The starting design was an 81-residue minibinder, modelled with its first strand paired along a strand of excinuclease ABC subunit C from the PVC group of bacteria.

Target sequence, possibly one domain of the protein: MKNGKFFYIYILQSELDASRFYIGLTDDLRRRMRNHNAGRVLHTAKWRPWRLKTYIAFSDRVRAVKFERYLKSASGRAFLKKRL

Starting binder sequence: DITEEAFELEDEFPESGEYDAIVVSLIERDGRPHVVVLAYTREELDGKSSSGASGAVSSALSPEELAELAREFLAVFRALN

Predicted structure:
């Protein structure tokens, strides 16, 4: 794990169906976005294209993993809906 | 387009030296999308500072709205710590 590196939690919203969101974690956000919109990610290919709605970058991977898990919980989804 | 802005802002917030968390979010205000940026130091994340966010930028939110959003994210970050 590295010094000066960020870990990104990102939230995508489908442009085909605005009620669809995807939450992921990556250390290379540009590449991951390209893969989603190129149809190379099975979970998201059907609802392309996707726009990046939000990202949260942490320098600490443990914080990033915890926050991703929170966002995928019922309370985290409510937070996103209310604030974002 | 937040994707382009997100990558440009990443270049402005150098890797981990000053900030340990950065939020970049697209919000809609009056039917138009606007970008919000919040940046937090390690001391803020660890609860060792009473500040909300050391860096905060928005094209659409009032300073008061931006400060409240920054505080709400920080409360979540601290609760998960």
């Amino acid at each position: 794990m590295k010094n000066g590196k960020f870990f990104y939690i990102y939230i995508l919203q489908s442009e085909l169906d605005a009620s669809r969101f995807y939450i992921g974690l990556t250390d290379d956000l540009r590449r991951r976005m390209r893969n989603h919109n190129a149809g190379r990610v099975l979970h998201t290919a059907k609802w392309r294209p996707w726009r990046l709605k939000t990202y949260i970058a942490f320098s600490d991977r443990v914080r990033a993993v915890k926050f991703e898990r929170y966002l995928k919980s019922a309370s985290g989804r409510a937070f996103l809906k209310k604030r974002l | 387009d937040i994707t382009e802005e997100a990558f440009e802002l990443e270049d402005e917030f150098p890797e981990s030296g000053e900030y340990d968390a950065i939020v970049v979010s697209l919000i809609e205000r009056d039917g138009r999308p606007h970008v919000v940026v919040l940046a937090y130091t390690r001391e803020e994340l660890d609860g060792k500072s009473s500040s909300g966010a050391s860096g905060a930028v928005s094209s659409a939110l009032s300073p008061e709205e931006l400060a409240e959003l920054a505080r709400e994210f920080l409360a979540v970050f601290r609760a998960l710590n």

Binder residues D20, I22, V24 and L26 made backbone hydrogen bonds with target S59, A57, Y55 and K53. The binder's first helix lay against target Y8, L29 and R30, its second met target R63, and its third covered an aromatic patch formed by target F58, F67, Y70 and F79. All structures and binding changes described here were computed, not observed. Each mutant was made from the running best, initially this design, and compared with it.

The first mutant combined L45Y and F77W. In the binder, L45 had rested on target R63, and F77 on target I56, F58 and F67. For this pair, the model expected binding to fall sharply. It could not place the mutant reliably. Larger rings may have crowded the interface, but neither mutation could be blamed separately.

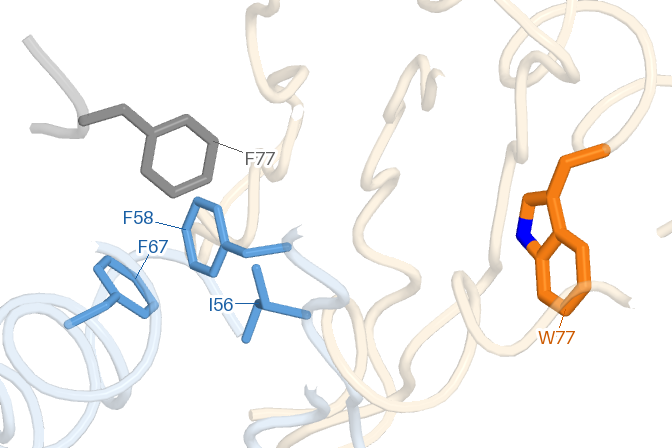
F77W laid onto the earlier pose near target I56, F58 and F67, with the old side chain gray, the new one orange and target residues blue. Each close-up shows one of several predicted models, with close polar atoms joined by dashes; the discussion ignores those that don't recur across predictions.

D20Y and V24W altered the pairing strand, where D20 had bonded to target S59 and V24 to target Y55. The prediction: no real change in binding. Both backbone bonds survived, and W24 spread across target residues L52 to Y55. That gain may have offset the loss of the side-chain bond to S59 and of binder A6's contacts with Y55.

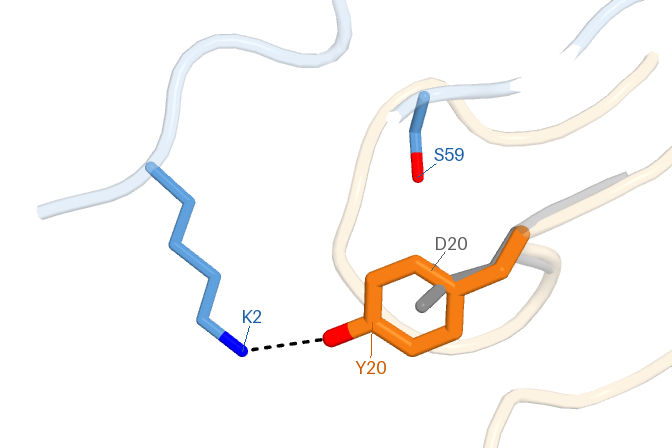
D20Y beside target K2 and S59.

D46L replaced a second-helix aspartate that formed a salt bridge with target R63. The change was predicted to be neutral for binding. Leucine only grazed R63, and binder L45 lost its contact there too, suggesting that these interactions contributed little.

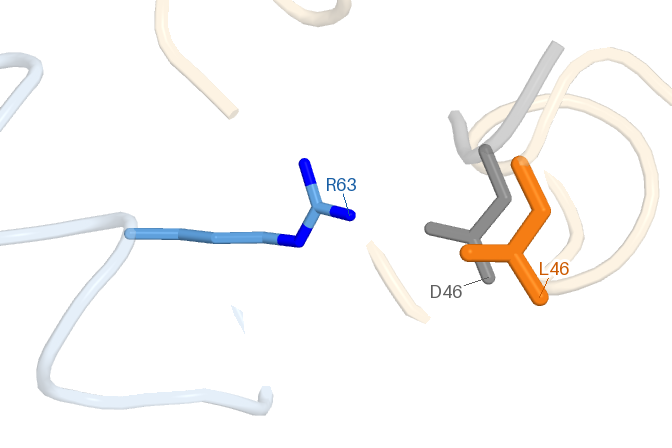
D46L with target R63.

E15S shortened a first-helix residue that had no consistent contact with the target. The model expected binding to hold. Serine bonded to the backbone of target G4 and touched target F6, but such loop contacts were perhaps too peripheral to matter.

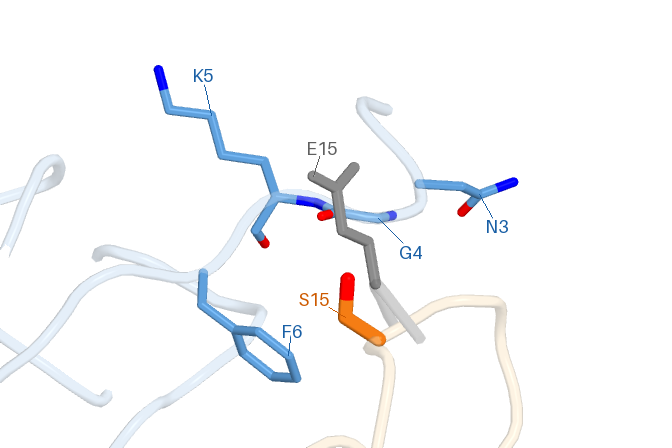
E15S alongside target N3, G4, K5 and F6.

F7Y added a hydroxyl to a first-helix ring lying against target L29 and R30. The computed result: a comparable binder. Tyrosine kept R30 and gained a backbone hydrogen bond with it, but left L29, while binder A6 lost its bond to target Y55. The gains and losses plausibly cancelled.

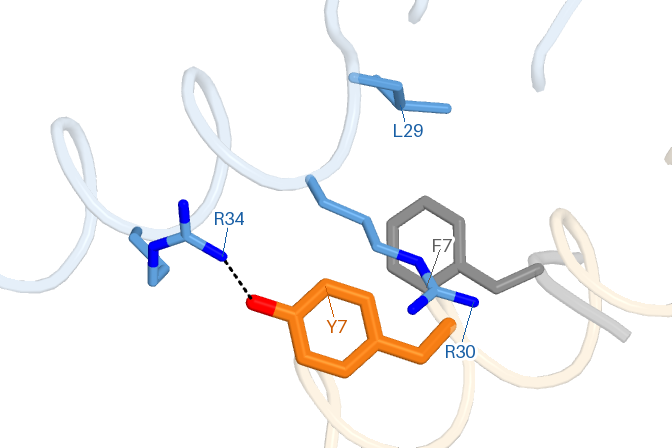
F7Y near target L29, R30 and R34.

V23I and V24R changed adjacent strand residues, which had touched target I56 and Y55 respectively. Together they hurt predicted binding severely, and no dependable bound structure emerged. Since tryptophan had been accommodated at position 24, size there seemed an unlikely cause. The new charge or crowding at position 23 might have been responsible.

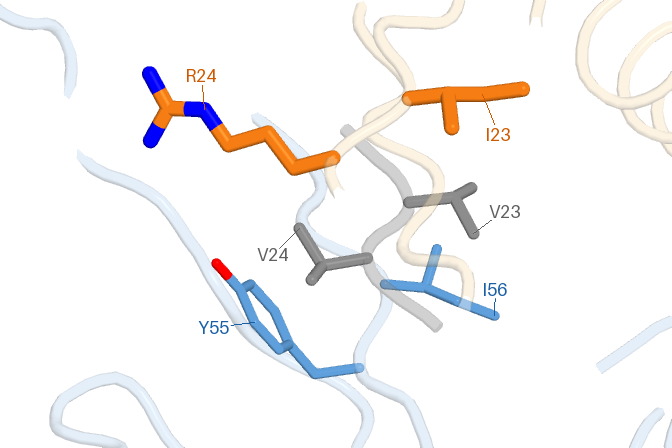
V23I and V24R with target Y55 and I56.

E72W replaced a third-helix glutamate that lay against target R83 and formed a salt bridge with it. The model expected binding to drop steeply and left the binder's placement uncertain. One possible reason was that the broad, rigid indole ring did not fit at this edge of the interface.

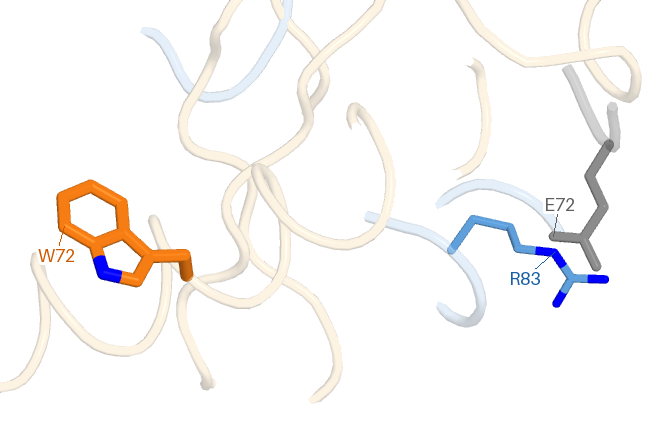
E72W superimposed on the earlier pose beside target R83.

D20H returned to the strand aspartate that bonded to target S59 through both backbone and side chain. The prediction: a far worse binder, with no trustworthy docking arrangement. The contacts did not explain this, since the mutant carrying tyrosine here had given up the side-chain bond without an overall penalty.

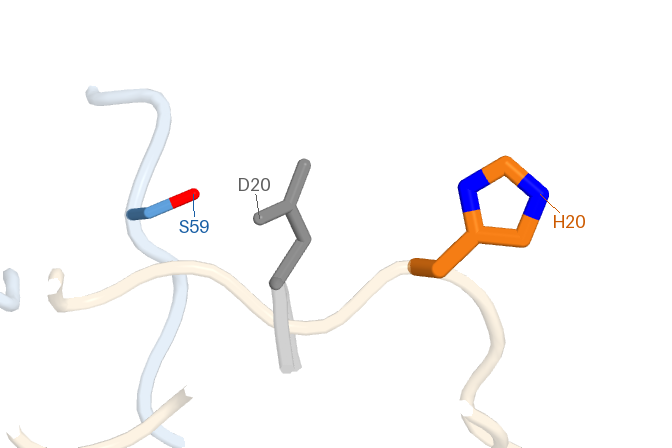
D20H overlaid on the earlier pose next to target S59.

L26I altered the other end of the strand, where leucine touched target R51 and K53 and paired with the K53 backbone. The change helped predicted binding, and this mutant became the running best. Isoleucine kept the pairing and lay against target L52. Binder F7 also reached L52 and binder E4 formed a salt bridge with target R30, although binder A6 no longer rested on target Y55. Side chains branched at the beta carbon favor strands, so isoleucine may have steadied the paired edge.

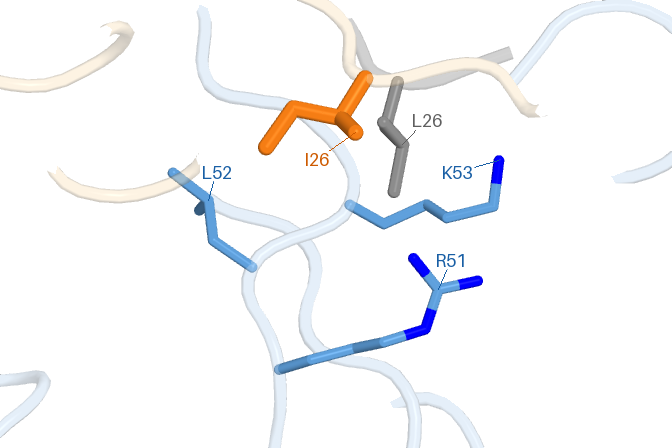
L26I among target R51, L52 and K53.

P14R and F73Y were then made together. P14, in the first helix, had only brushed target G4 and F6, while F73, in the third, had contacted target F79 and L84. The model expected binding to rise, and both mutations joined L26I in the running best. R14 lay on F6 and hydrogen-bonded to target Y8, while Y73 retained F79. Binder I22 and S25 lost packing against target F6 and T54 respectively. Arginine's reach, or removing proline from a helix, could explain the gain, but a contribution from Y73 could not be excluded.

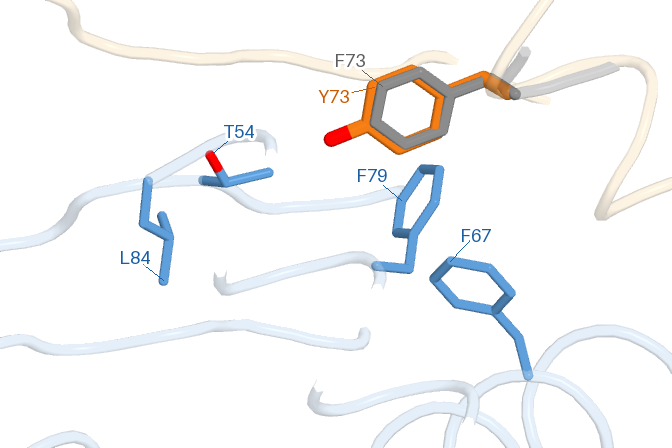
F73Y with target T54, F67, F79 and L84.

E72R reversed the charge of the glutamate, which now formed salt bridges with target K82 and R83. The computed outcome: essentially unchanged binding. Arginine lay along target F79, K82 and R83 and bonded to the F79 backbone, perhaps compensating for its positive charge near R83. The salt bridges therefore appeared dispensable, which pointed to shape as tryptophan's problem.

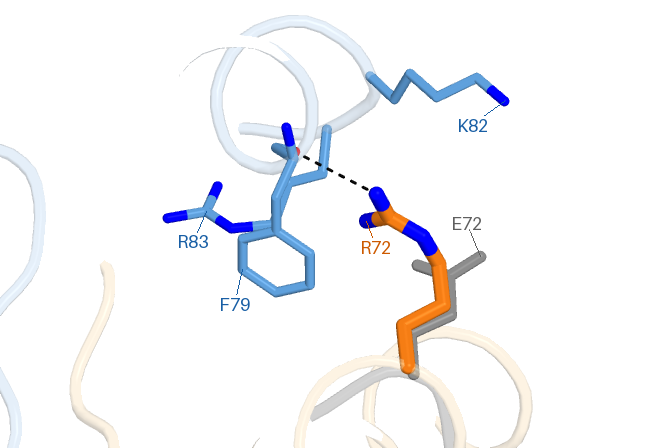
E72R beside target F79, K82 and R83.

G17D and F77M changed a loop glycine that skimmed target K2 and the third-helix ring seated on target I56, F58 and F67. The pair was neutral for modelled binding. D17 made only glancing contact with target K2 and N3. Methionine kept F58 and F67, while binder Y73 reached I56 and F67, so a flexible hydrophobic chain and its neighbor apparently shared the ring's job.

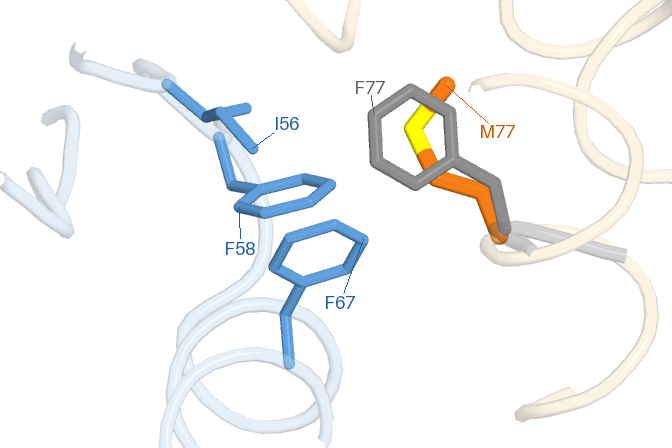
F77M against target I56, F58 and F67.

R14Y and L45G replaced the arginine contacting target F6 and Y8 and the second-helix leucine resting on target R63. The model expected binding to fall. Y14 kept F6 but lost the bond to Y8, and G45 made no lasting contact. Binder D46 and N81 also released R63, and binder L80 left target Y70. Despite some new packing elsewhere, the missing bond, a helix loosened by glycine, or both could have accounted for the decline.

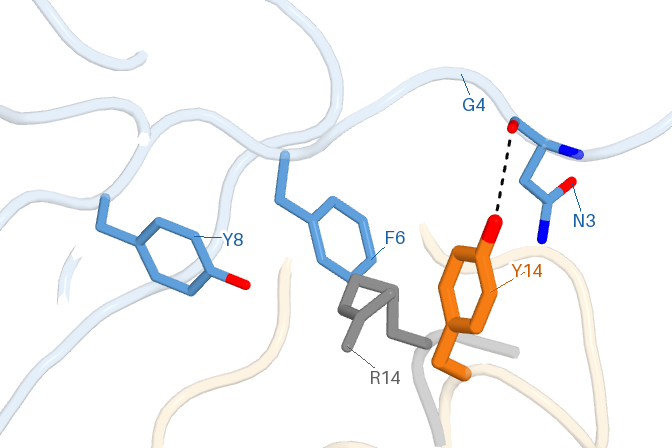
R14Y near target N3, G4, F6 and Y8.

N81S shortened the binder's terminal residue, which had hydrogen-bonded to target R63. The prediction: about the same binding. Serine scarcely reached target R63 and K66, while binder Y73 gained contact with target F67. A hydrogen bond at a mobile chain end was probably worth little.

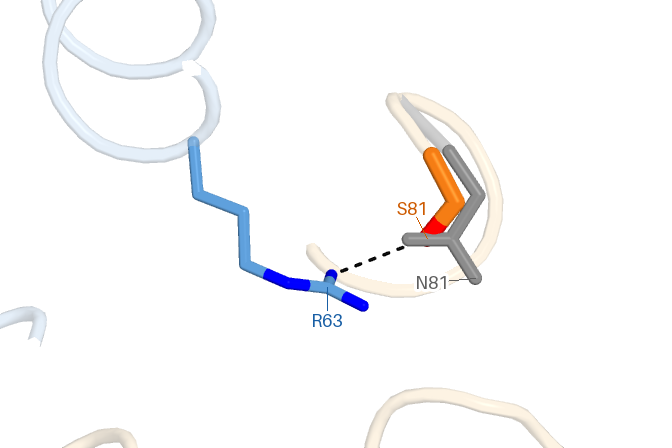
N81S with target R63.

E18L and L69Q changed a loop residue without a regular target partner and a third-helix leucine lying on target R83. These changes were neutral for predicted binding. L18 just brushed target K2, and Q69 lost hold of R83. Binder Y73 picked up contact with that arginine, possibly making up the difference.

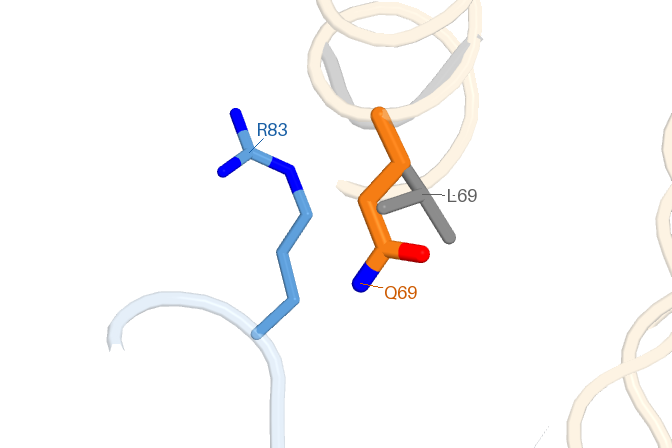
L69Q beside target R83.

D20T replaced the aspartate that bonded to target S59 and now also formed a salt bridge with target K2. The model expected binding to hold. Threonine lost the salt bridge but preserved backbone and side-chain bonds to S59, suggesting that a negative charge was unnecessary here.

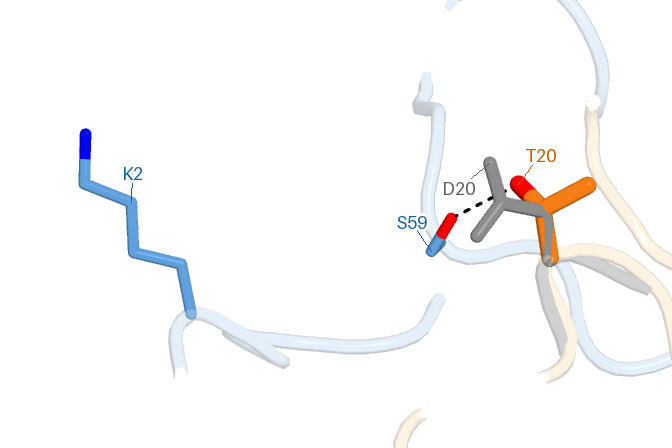
D20T near target K2 and S59.

A21L and E72I changed a strand alanine touching target F58 and the glutamate paired with target K82 and R83. The modelled result: no appreciable change in binding. L21 reached target I56 as well as F58, and I72 lay against R83, which binder Y73 also engaged. However, the salt bridges disappeared, and binder L69, V76 and F77 lost contact with target R83, F67 and F58 respectively. Packing seemed merely to have been redistributed.

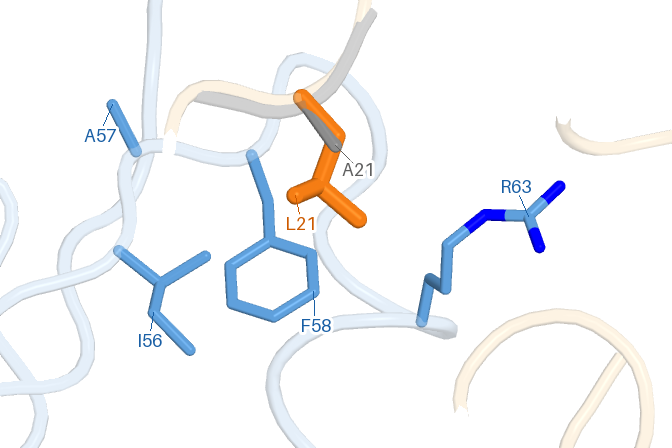
A21L among target I56, A57, F58 and R63.

S25D put a charge on a strand residue that hydrogen-bonded to target T54. The change was computed to be neutral for binding. Aspartate kept that bond, so either small polar side chain appeared to serve.

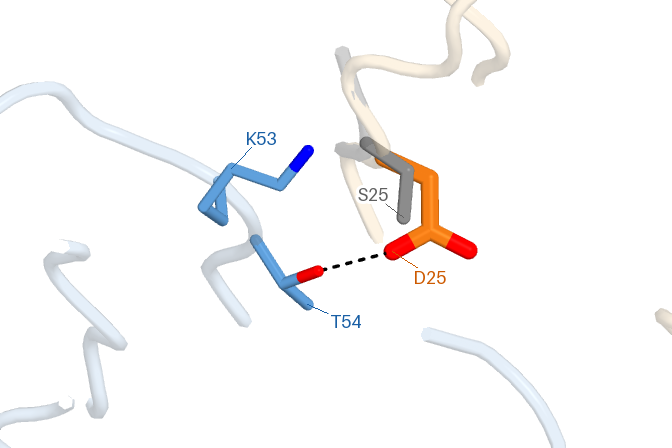
S25D alongside target K53 and T54.

The best design overall carried L26I, P14R and F73Y, with none of the other mutations retained, and was predicted to bind far better than the start.

Its sequence: DITEEAFELEDEFRESGEYDAIVVSIIERDGRPHVVVLAYTREELDGKSSSGASGAVSSALSPEELAELAREYLAVFRALN

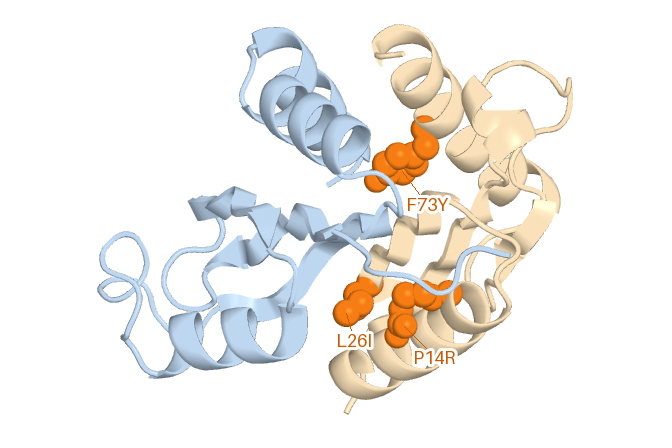
The whole final complex, with the target pale blue, the binder pale orange and side chains that differ from the start as orange spheres.

For this target, the predictions favored a binder strand paired with the target backbone from K53 to S59 through binder positions 20, 22, 24 and 26. Isoleucine was preferred to leucine at 26, the only gain traced to a single mutation. Aspartate or threonine suited 20, hydrophobic side chains suited 21 to 24, and a small hydrogen-bonding residue suited 25. On one flank, binder F7 covered target L29 and L52, while binder E10 and R14 bonded to target Y8. On the other, binder Y73, V76, F77 and L80 supplied the largely nonpolar surface that matched the target's aromatic patch. R14 and Y73 were supported as a pair.

Individual salt bridges from binder positions 20, 46 and 72 appeared replaceable, and extra loop contacts brought no predicted benefit. The predictions argued against histidine at 20 and tryptophan at 72, and against the combinations L45Y with F77W, V23I with V24R, and R14Y with L45G.